# Minibinder design against an Amblyomma lipocalin

The target is putative lipocalin-2 1 from Amblyomma ticks. Its binding site includes an exposed β-strand edge and a hydrophobic patch bordered by charged residues. All structures and effects on binding here come from computation, with nothing measured experimentally.

Target sequence: MRKSRSCTTMGRWRALWIAAHVAICCHVGYGNHITDNGENIDIKKAVNTNQTLWLLEQTYKNSFTLCSENFCIKENETCIRNKMVNISDTEYYFNQTVRVENDDATLYLGKFVETNPLKSMEVTDTTGPADPELWTLQYQDPENGPCMVFSIEPLDPELRKSFGTCEMYFRGRPTSSDPSQSCKNFFTQRCNSTAVYKPYRDTCSDDPTLADSTASNDIPGN

Starting 66-residue binder: ERIVLTDGDGNELLVFDVDEIRLFVDGEEVPRDPDAIRRALRLYANQMARGSRTAARAILAMADLL

Predicted structure:
């Protein structure tokens, strides 16, 4: 009866694939590259904070212009941040807020992938039919430090791009000495991107009424 | 009427010709079957959701016109 469980055999092959990918990353990290920042990283521990996680750097564009014959809209997504709503051993609810003209918030659910320590979560938009993504914590500053790098890839193969995107988050407001050079170097090397986009600005605030719209674009009217 | 999505570097990412019902993604024409165009618009909008929520919504609206 136990020998007839083909699911167990398939589970071993999937575990071997995961171990091979981890071994490849560890091999590169044990050479001349930093894939282990001197700490066992744990995605649950990293995101378990009441502080705001600010998106500092990303590998995908956040500025677009959409035009029709007589009308154009230019849009920049800025001041992107995550706030924890609830967390357990298996699930992580967070609001991601994005500033376009005004703040636009989305409630996400992350389901941790059972590993030890936890490294990945499957993230879904709880408000719509968006396809789930896999977020994997690839780097964190030592001693549960404030800078962290996630790789993000869609689970649906029809939505899959070349390699996944990367996002660098910072816990709390960065100072002029943040993020650490180690975190920036990891993002550049691991994410293999020729371009880096920075949605964070010094004018960003948790208060939605103090958006970038109060910046230099306000022309004094009468 | 042509609807053009451009990135910050000026690259034309998506061009939809409403009058002729033709869609181009990264310069390559999607087959001129309306169902194929509708599917391509919806897939592209889903990919755009992280880069521009407004563009994603606009592209979904184009799909709904078909």
């Amino acid at each position: 009866m136990r020998k007839s469980r083909s699911c167990t055999t398939m589970g071993r092959w999937r575990a071997l694939w995961i171990a091979a990918h981890v071994a490849i990353c560890c091999h590169v990290g044990y050479g001349n590259h930093i894939t282990d920042n001197g700490e066992n990283i744990d995605i649950k521990k990293a995101v378990n904070t009441n502080q705001t996680l600010w998106l500092l750097e990303q590998t995908y564009k956040n500025s677009f212009t959409l035009c029709s014959e007589n009308f154009c809209i230019k849009e920049n997504e800025t001041c992107i941040r995550n706030k924890m709503v609830n967390i357990s051993d298996t699930e992580y609810y967070f609001n991601q807020t994005v500033r376009v003209e005004n703040d636009d918030a989305t409630l996400y659910l992350g389901k941790f992938v059972e590993t030890n320590p936890l490294k990945s979560m499957e993230v879904t938009d709880t408000t719509g039919p968006a396809d789930p993504e896999l977020w994997t914590l690839q780097y964190q500053d030592p001693e549960n430090g404030p800078c962290m790098v996630f790789s993000i890839e869609p689970l649906d193969p029809e939505l899959r791009k070349s390699f996944g995107t990367c996002e660098m988050y910072f816990r709390g407001r960065p100072t002029s000495s943040d993020p650490s050079q180690s975190c920036k170097n990891f993002f550049t090397q691991r994410c293999n991107s020729t371009a880096v986009y920075k949605p964070y600005r010094d004018t960003c605030s948790d208060d939605p009424t103090l958006a970038d719209s109060t910046a230099s674009n306000d022309i004094p009217g009468n | 009427e042509r609807i053009v999505l451009t990135d910050g570097d000026g690259n034309e990412l998506l061009v939809f010709d409403v009058d002729e019902i033709r869609l181009f993604v990264d310069g390559e024409e999607v087959p001129r079957d309306p169902d194929a165009i509708r599917r391509a618009l919806r897939l592209y909008a889903n990919q755009m959701a992280r880069g521009s929520r407004t563009a994603a919504r606009a592209i979904l609206a184009m799909a709904d016109l078909l």

The binder's first strand pairs with target S63, T65 and C67 through backbone hydrogen bonds. Binder I3, L5, L13 and M48 cover the patch at target F64 and L66, while binder R50 forms salt bridges with target E133 and E167. Each design mutates the incumbent, the best binder so far, and is compared with it.

## 1. N11S/L43M/R53Y

Loop residue N11 grazes target K61, and L43 in helix 1 rests on target L159. R53 in helix 2 contacts target V98 and makes a backbone hydrogen bond to target E77.

The calculation disfavors this design. S11 has no stable partner, and M43 and Y53 only brush the target. Looser contact may be responsible, though no mutation is isolated.

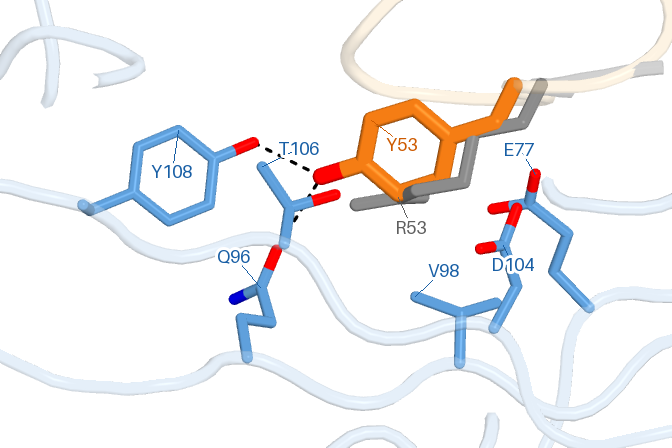
R53Y near target E77, V98 and Y108, with the old side chain gray, the new one orange and target residues blue. In every panel, a dashed line is a polar contact in that particular model; the text follows the consensus of the predictions, so the two can differ.

## 2. L43I/G51Y/R53A

L43 and R53 start with the same partners. G51, ending helix 1, lies loosely against target Y60, F64 and their neighbors.

The predicted effect is negative. Y51 meets target Y60, F64 and F163, but I43 and A53 make only marginal contact. The binder shifts, parting its L5 from target F64, so the losses may outweigh the new aromatic packing.

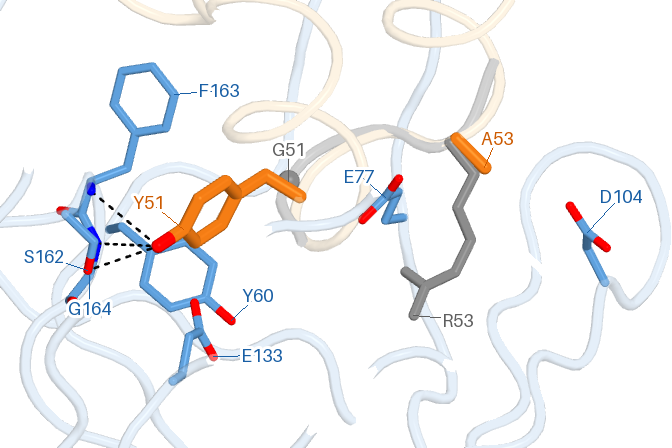
G51Y/R53A near target Y60, E77 and F163, with the old binder overlaid on the new pose.

## 3. N11R/A55I/A58V

N11 skims target K61. In helix 2, A55 and A58 scarcely reach target E75 and L66, respectively.

These mutations are predicted to stabilize the complex, and all three are carried forward. In an adjusted pose, I55 covers target F64 and L66, V58 joins it on L66, and R11 has no lasting contact. The larger branched side chains probably bury the hydrophobic patch better than alanine can.

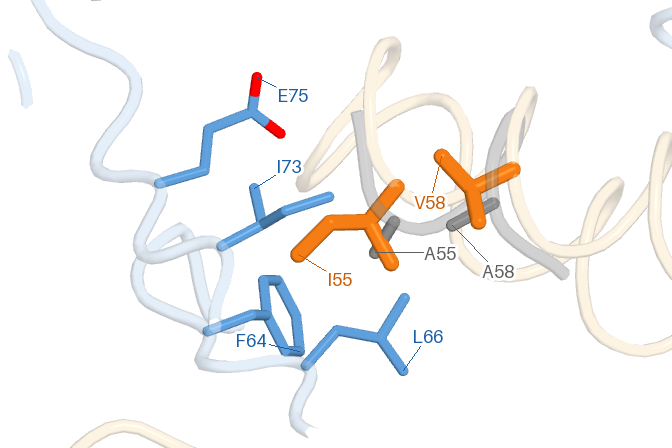
A55I/A58V beside target F64, L66, I73 and E75.

## 4. E1M/T6I/G51R

Terminal E1 hydrogen-bonds to target S68, T6 in strand 1 pairs with target T65, and G51 sits lightly by target Y60.

The design is disfavored. M1 lies against target E69, I6 keeps the backbone pairing, and R51 reaches target Y60 and F64. Lost hydrogen bonds, including those from binder E1 to target S68 and binder S52 to target E75, may contribute.

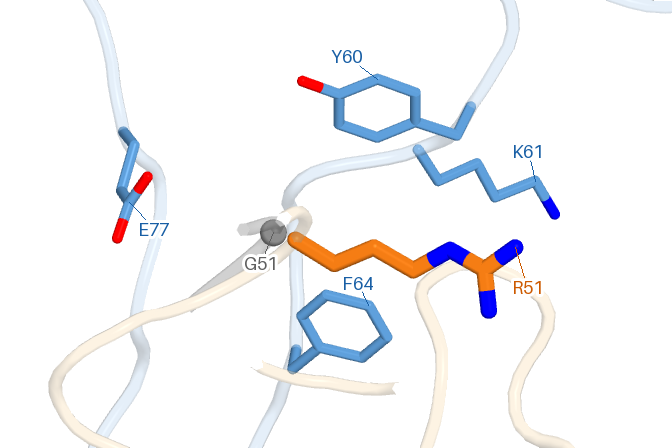
G51R beside target Y60, K61, F64 and E77.

## 5. R2K/V4T/G51R

In strand 1, R2 brushes target residues C67 to E69 and V4 pairs with target C67. G51 has only its glancing contacts.

The set is predicted to destabilize the complex. K2 and T4 behave like their predecessors, and R51 again meets target Y60 and F64. The cost may lie in a shift that breaks binder R53's hydrogen bonds to target E77 and Q96.

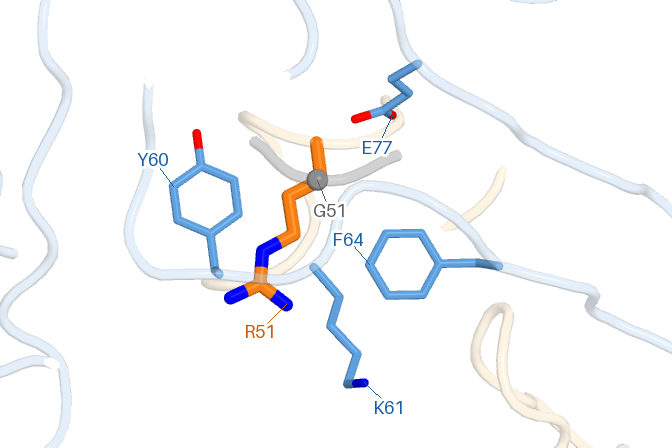
G51R with target Y60, K61, F64 and E77.

## 6. L43H/R53Y/T54Y

L43 contacts target L159, and R53 hydrogen-bonds to target E77, Q96 and Y108. Its helix neighbor T54 bonds to target E75.

The predicted effect is about neutral, so the incumbent stays. H43 and Y53 largely disengage, while Y54 and binder I55 both reach target I73 and bond through their backbones to target E75. These gains plausibly offset the losses.

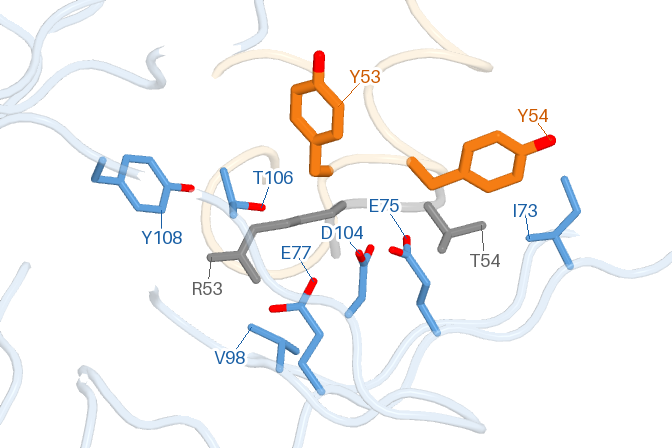
R53Y/T54Y near target I73, E75, E77 and Y108.

## 7. R2Q/L5M/L43P

R2 lies at the fringe of the paired strands, L5 in strand 1 covers target F64 and L66, and L43 contacts target L159.

The calculation strongly disfavors the design and finds no reliable binding pose. Proline lacks a backbone NH and may disrupt helix 1, but no contacts are available to support this.

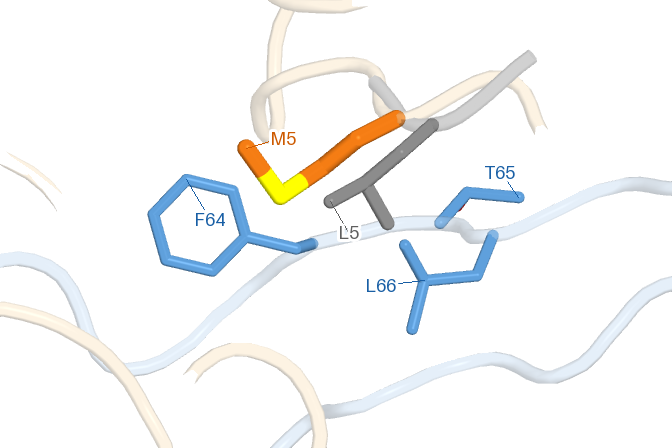
L5M beside target F64, T65 and L66.

## 8. V4L/D7N/L43R

V4 pairs with target C67, D7 at the end of strand 1 forms a salt bridge with target K61, and L43 leans on target L159.

The predicted effect is strongly negative. L4 preserves the pairing, and R43 keeps target L159 while bonding to the backbone of target E158. Neutral N7 touches target K61 and F64 without the salt bridge. That loss is a plausible cause, though the other mutations may share in it.

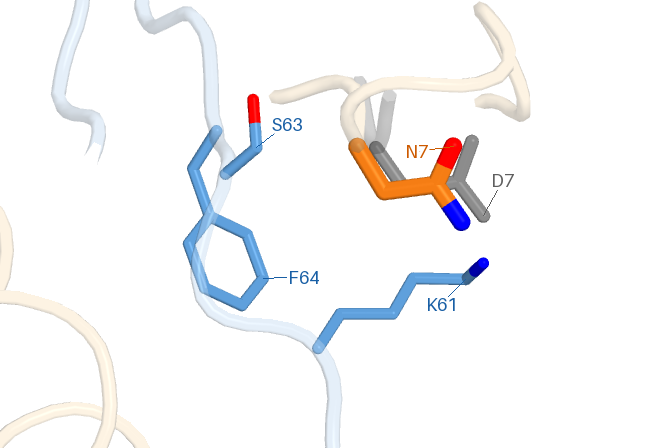
D7N beside target K61, S63 and F64.

## 9. E1M/L5F/R53T

E1 bonds to target S68, L5 sits on the hydrophobic patch, and R53 bonds to target E77, Q96 and Y108.

Severe destabilization is predicted. The binder cannot be placed with confidence, so contacts offer no explanation.

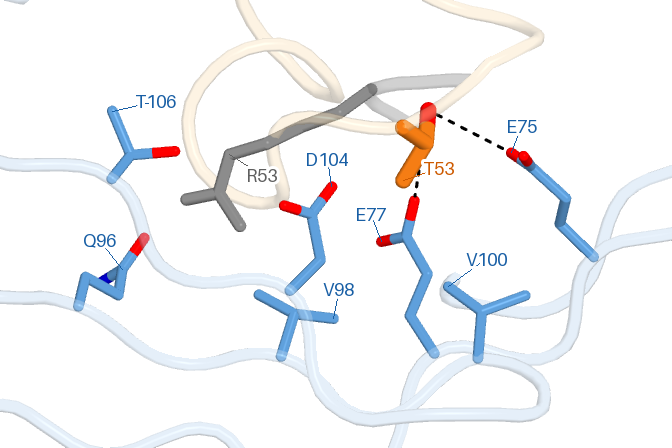
R53T near target E77, Q96, V98 and D104.

## 10. N46D/M48F/L60Y

In helix 1, N46 hydrogen-bonds to target D131 and M48 contacts target F64. L60 in helix 2 rests on target P129.

This combination is disfavored. The pose moves, with F48 still on target F64 and Y60 only grazing target A130. D46 loses the bond to target D131, perhaps because the two carboxylates repel.

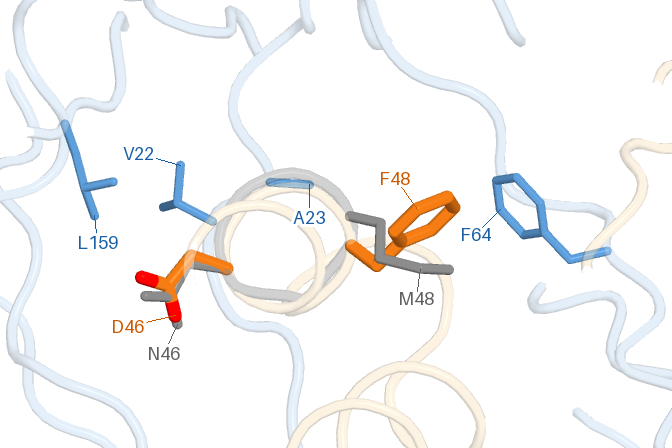
N46D/M48F near target V22, F64 and L159, with the old binder overlaid on the new pose.

## 11. V4T/T6I/N46A

V4 and T6 pair with target C67 and T65, while N46 touches target D131 and L159.

The calculation shows essentially no change, and the incumbent is kept. Both strand pairings survive, as expected for bonds made by the backbone. A46 retains only target L159, suggesting that the bond to target D131 is dispensable here.

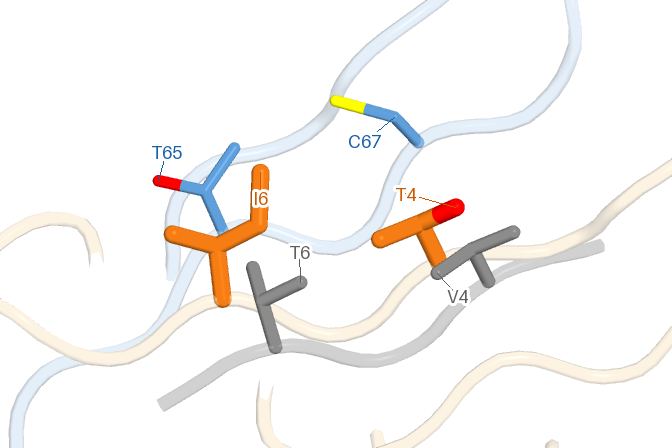
V4T/T6I opposite target T65 and C67.

## 12. L5F/Q47L/G51R

L5 covers target F64 and L66. In helix 1, Q47 just reaches target L159 and K161, and G51 skims the surface around target Y60.

The calculation favors this design, which becomes the incumbent. F5 stays on the patch, L47 meets target V22, and R51 lies against target Y60. The binder repositions, bringing its D26 and P31 onto target H21 and W13. Engaging this target helix likely helps. G51R also appears in disfavored designs, as does L5F, which points toward Q47L or the combination without proving either.

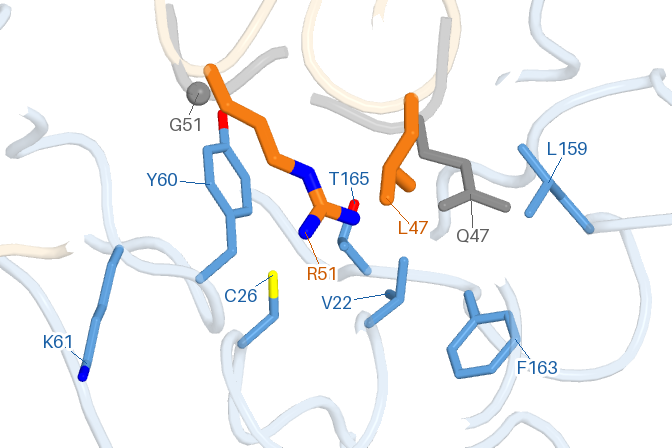
Q47L/G51R near target V22, Y60 and L159, with the old binder overlaid on the new pose.

## 13. P34S/R50Y/V58S

P34 in helix 1 has no persistent partner, and V58 contacts target L66. Besides its salt bridges, R50 bonds to target Q96 and lies against target Y108 and W135.

The predicted effect is large and negative, and no dependable pose emerges. Removing the charge that complements target E133 and E167 could be costly, as could placing polar serine on the hydrophobic patch.

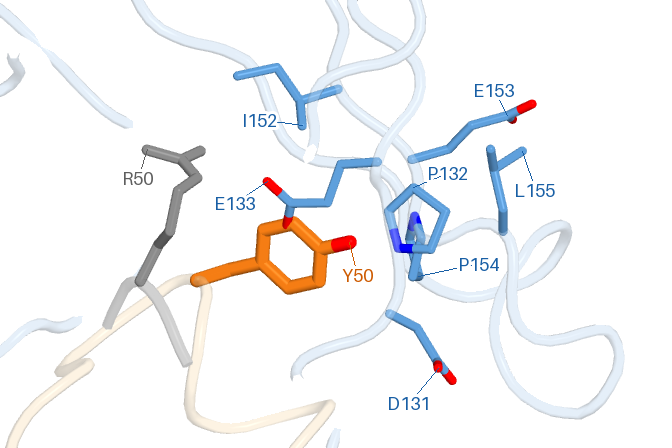
R50Y near target D131, E133 and I152, with the variant overlaid on the earlier pose.

## 14. T6I/L13V/I55A

T6 pairs with target T65, and L13 in strand 2 touches target H21 and F64. I55 nestles among target F64, T65, L66 and I73.

The design is heavily disfavored. I6 keeps its pairing, but V13 and A55 retain only target F64, and binder I3 slips off target L66. Since T6I is tolerated in design 11, the two shortened hydrophobic side chains are the likelier cause.

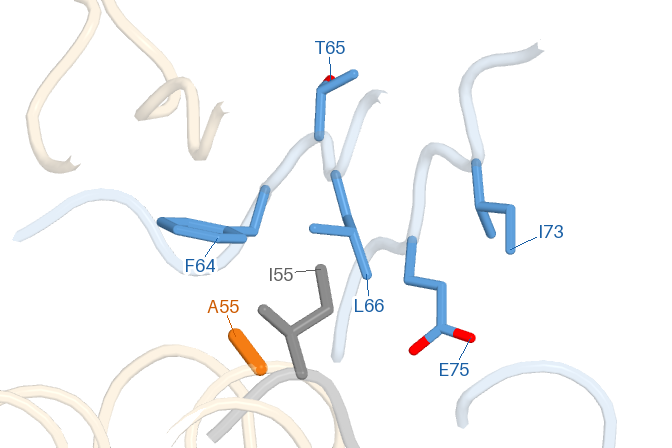
I55A among target F64, T65, L66, I73 and E75.

## 15. R11F/R50Q/L60F

R11 brushes target I24 and C25, R50 bridges target E133 and E167, and L60 contacts target P129.

The mutations are predicted to destabilize the complex. F11 finds no stable partner, F60 adds target A130, and Q50 touches only target I152. Shorter and uncharged, glutamine cannot replace arginine's salt bridges, which probably contributes to the decline.

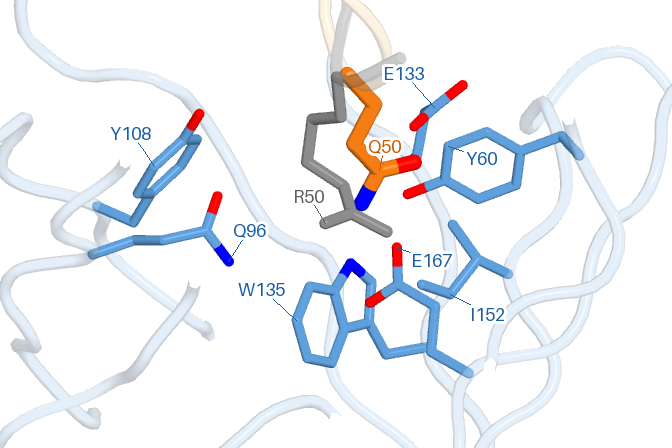
R50Q among target Y108, E133, W135, I152 and E167.

## What the predictions favor

Design 12 is the best overall. It carries L5F/N11R/Q47L/G51R/A55I/A58V, has a confidently predicted interface, and is strongly favored over the start.

Final sequence: ERIVFTDGDGRELLVFDVDEIRLFVDGEEVPRDPDAIRRALRLYANLMARRSRTIARVILAMADLL

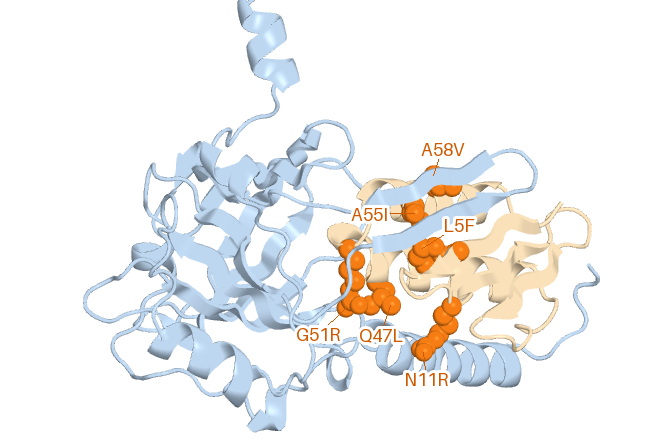
The final complex, with the target pale blue, the binder pale orange and side chains that differ from the start as orange spheres.

The predictions favor a binder that pairs with the target's strand edge through the backbone at positions 4, 6 and 8, with some side-chain freedom at 4 and 6. Substantial hydrophobic residues at binder positions 3, 5, 13, 48, 55 and 58 cover target F64 and L66, and leucine at 47 extends the packing to target V22.

Around this core, the favored pattern is complementary polar chemistry: binder D7 against target K61, binder R50 against target E133 and E167, and hydrogen bonds from binder positions 52 to 55 to target E75 and E77. Although every mutation is assessed alongside others, the predictions argue against shrinking positions 13 and 55, making 58 polar, neutralizing 7 or 50, or putting proline in the middle of helix 1.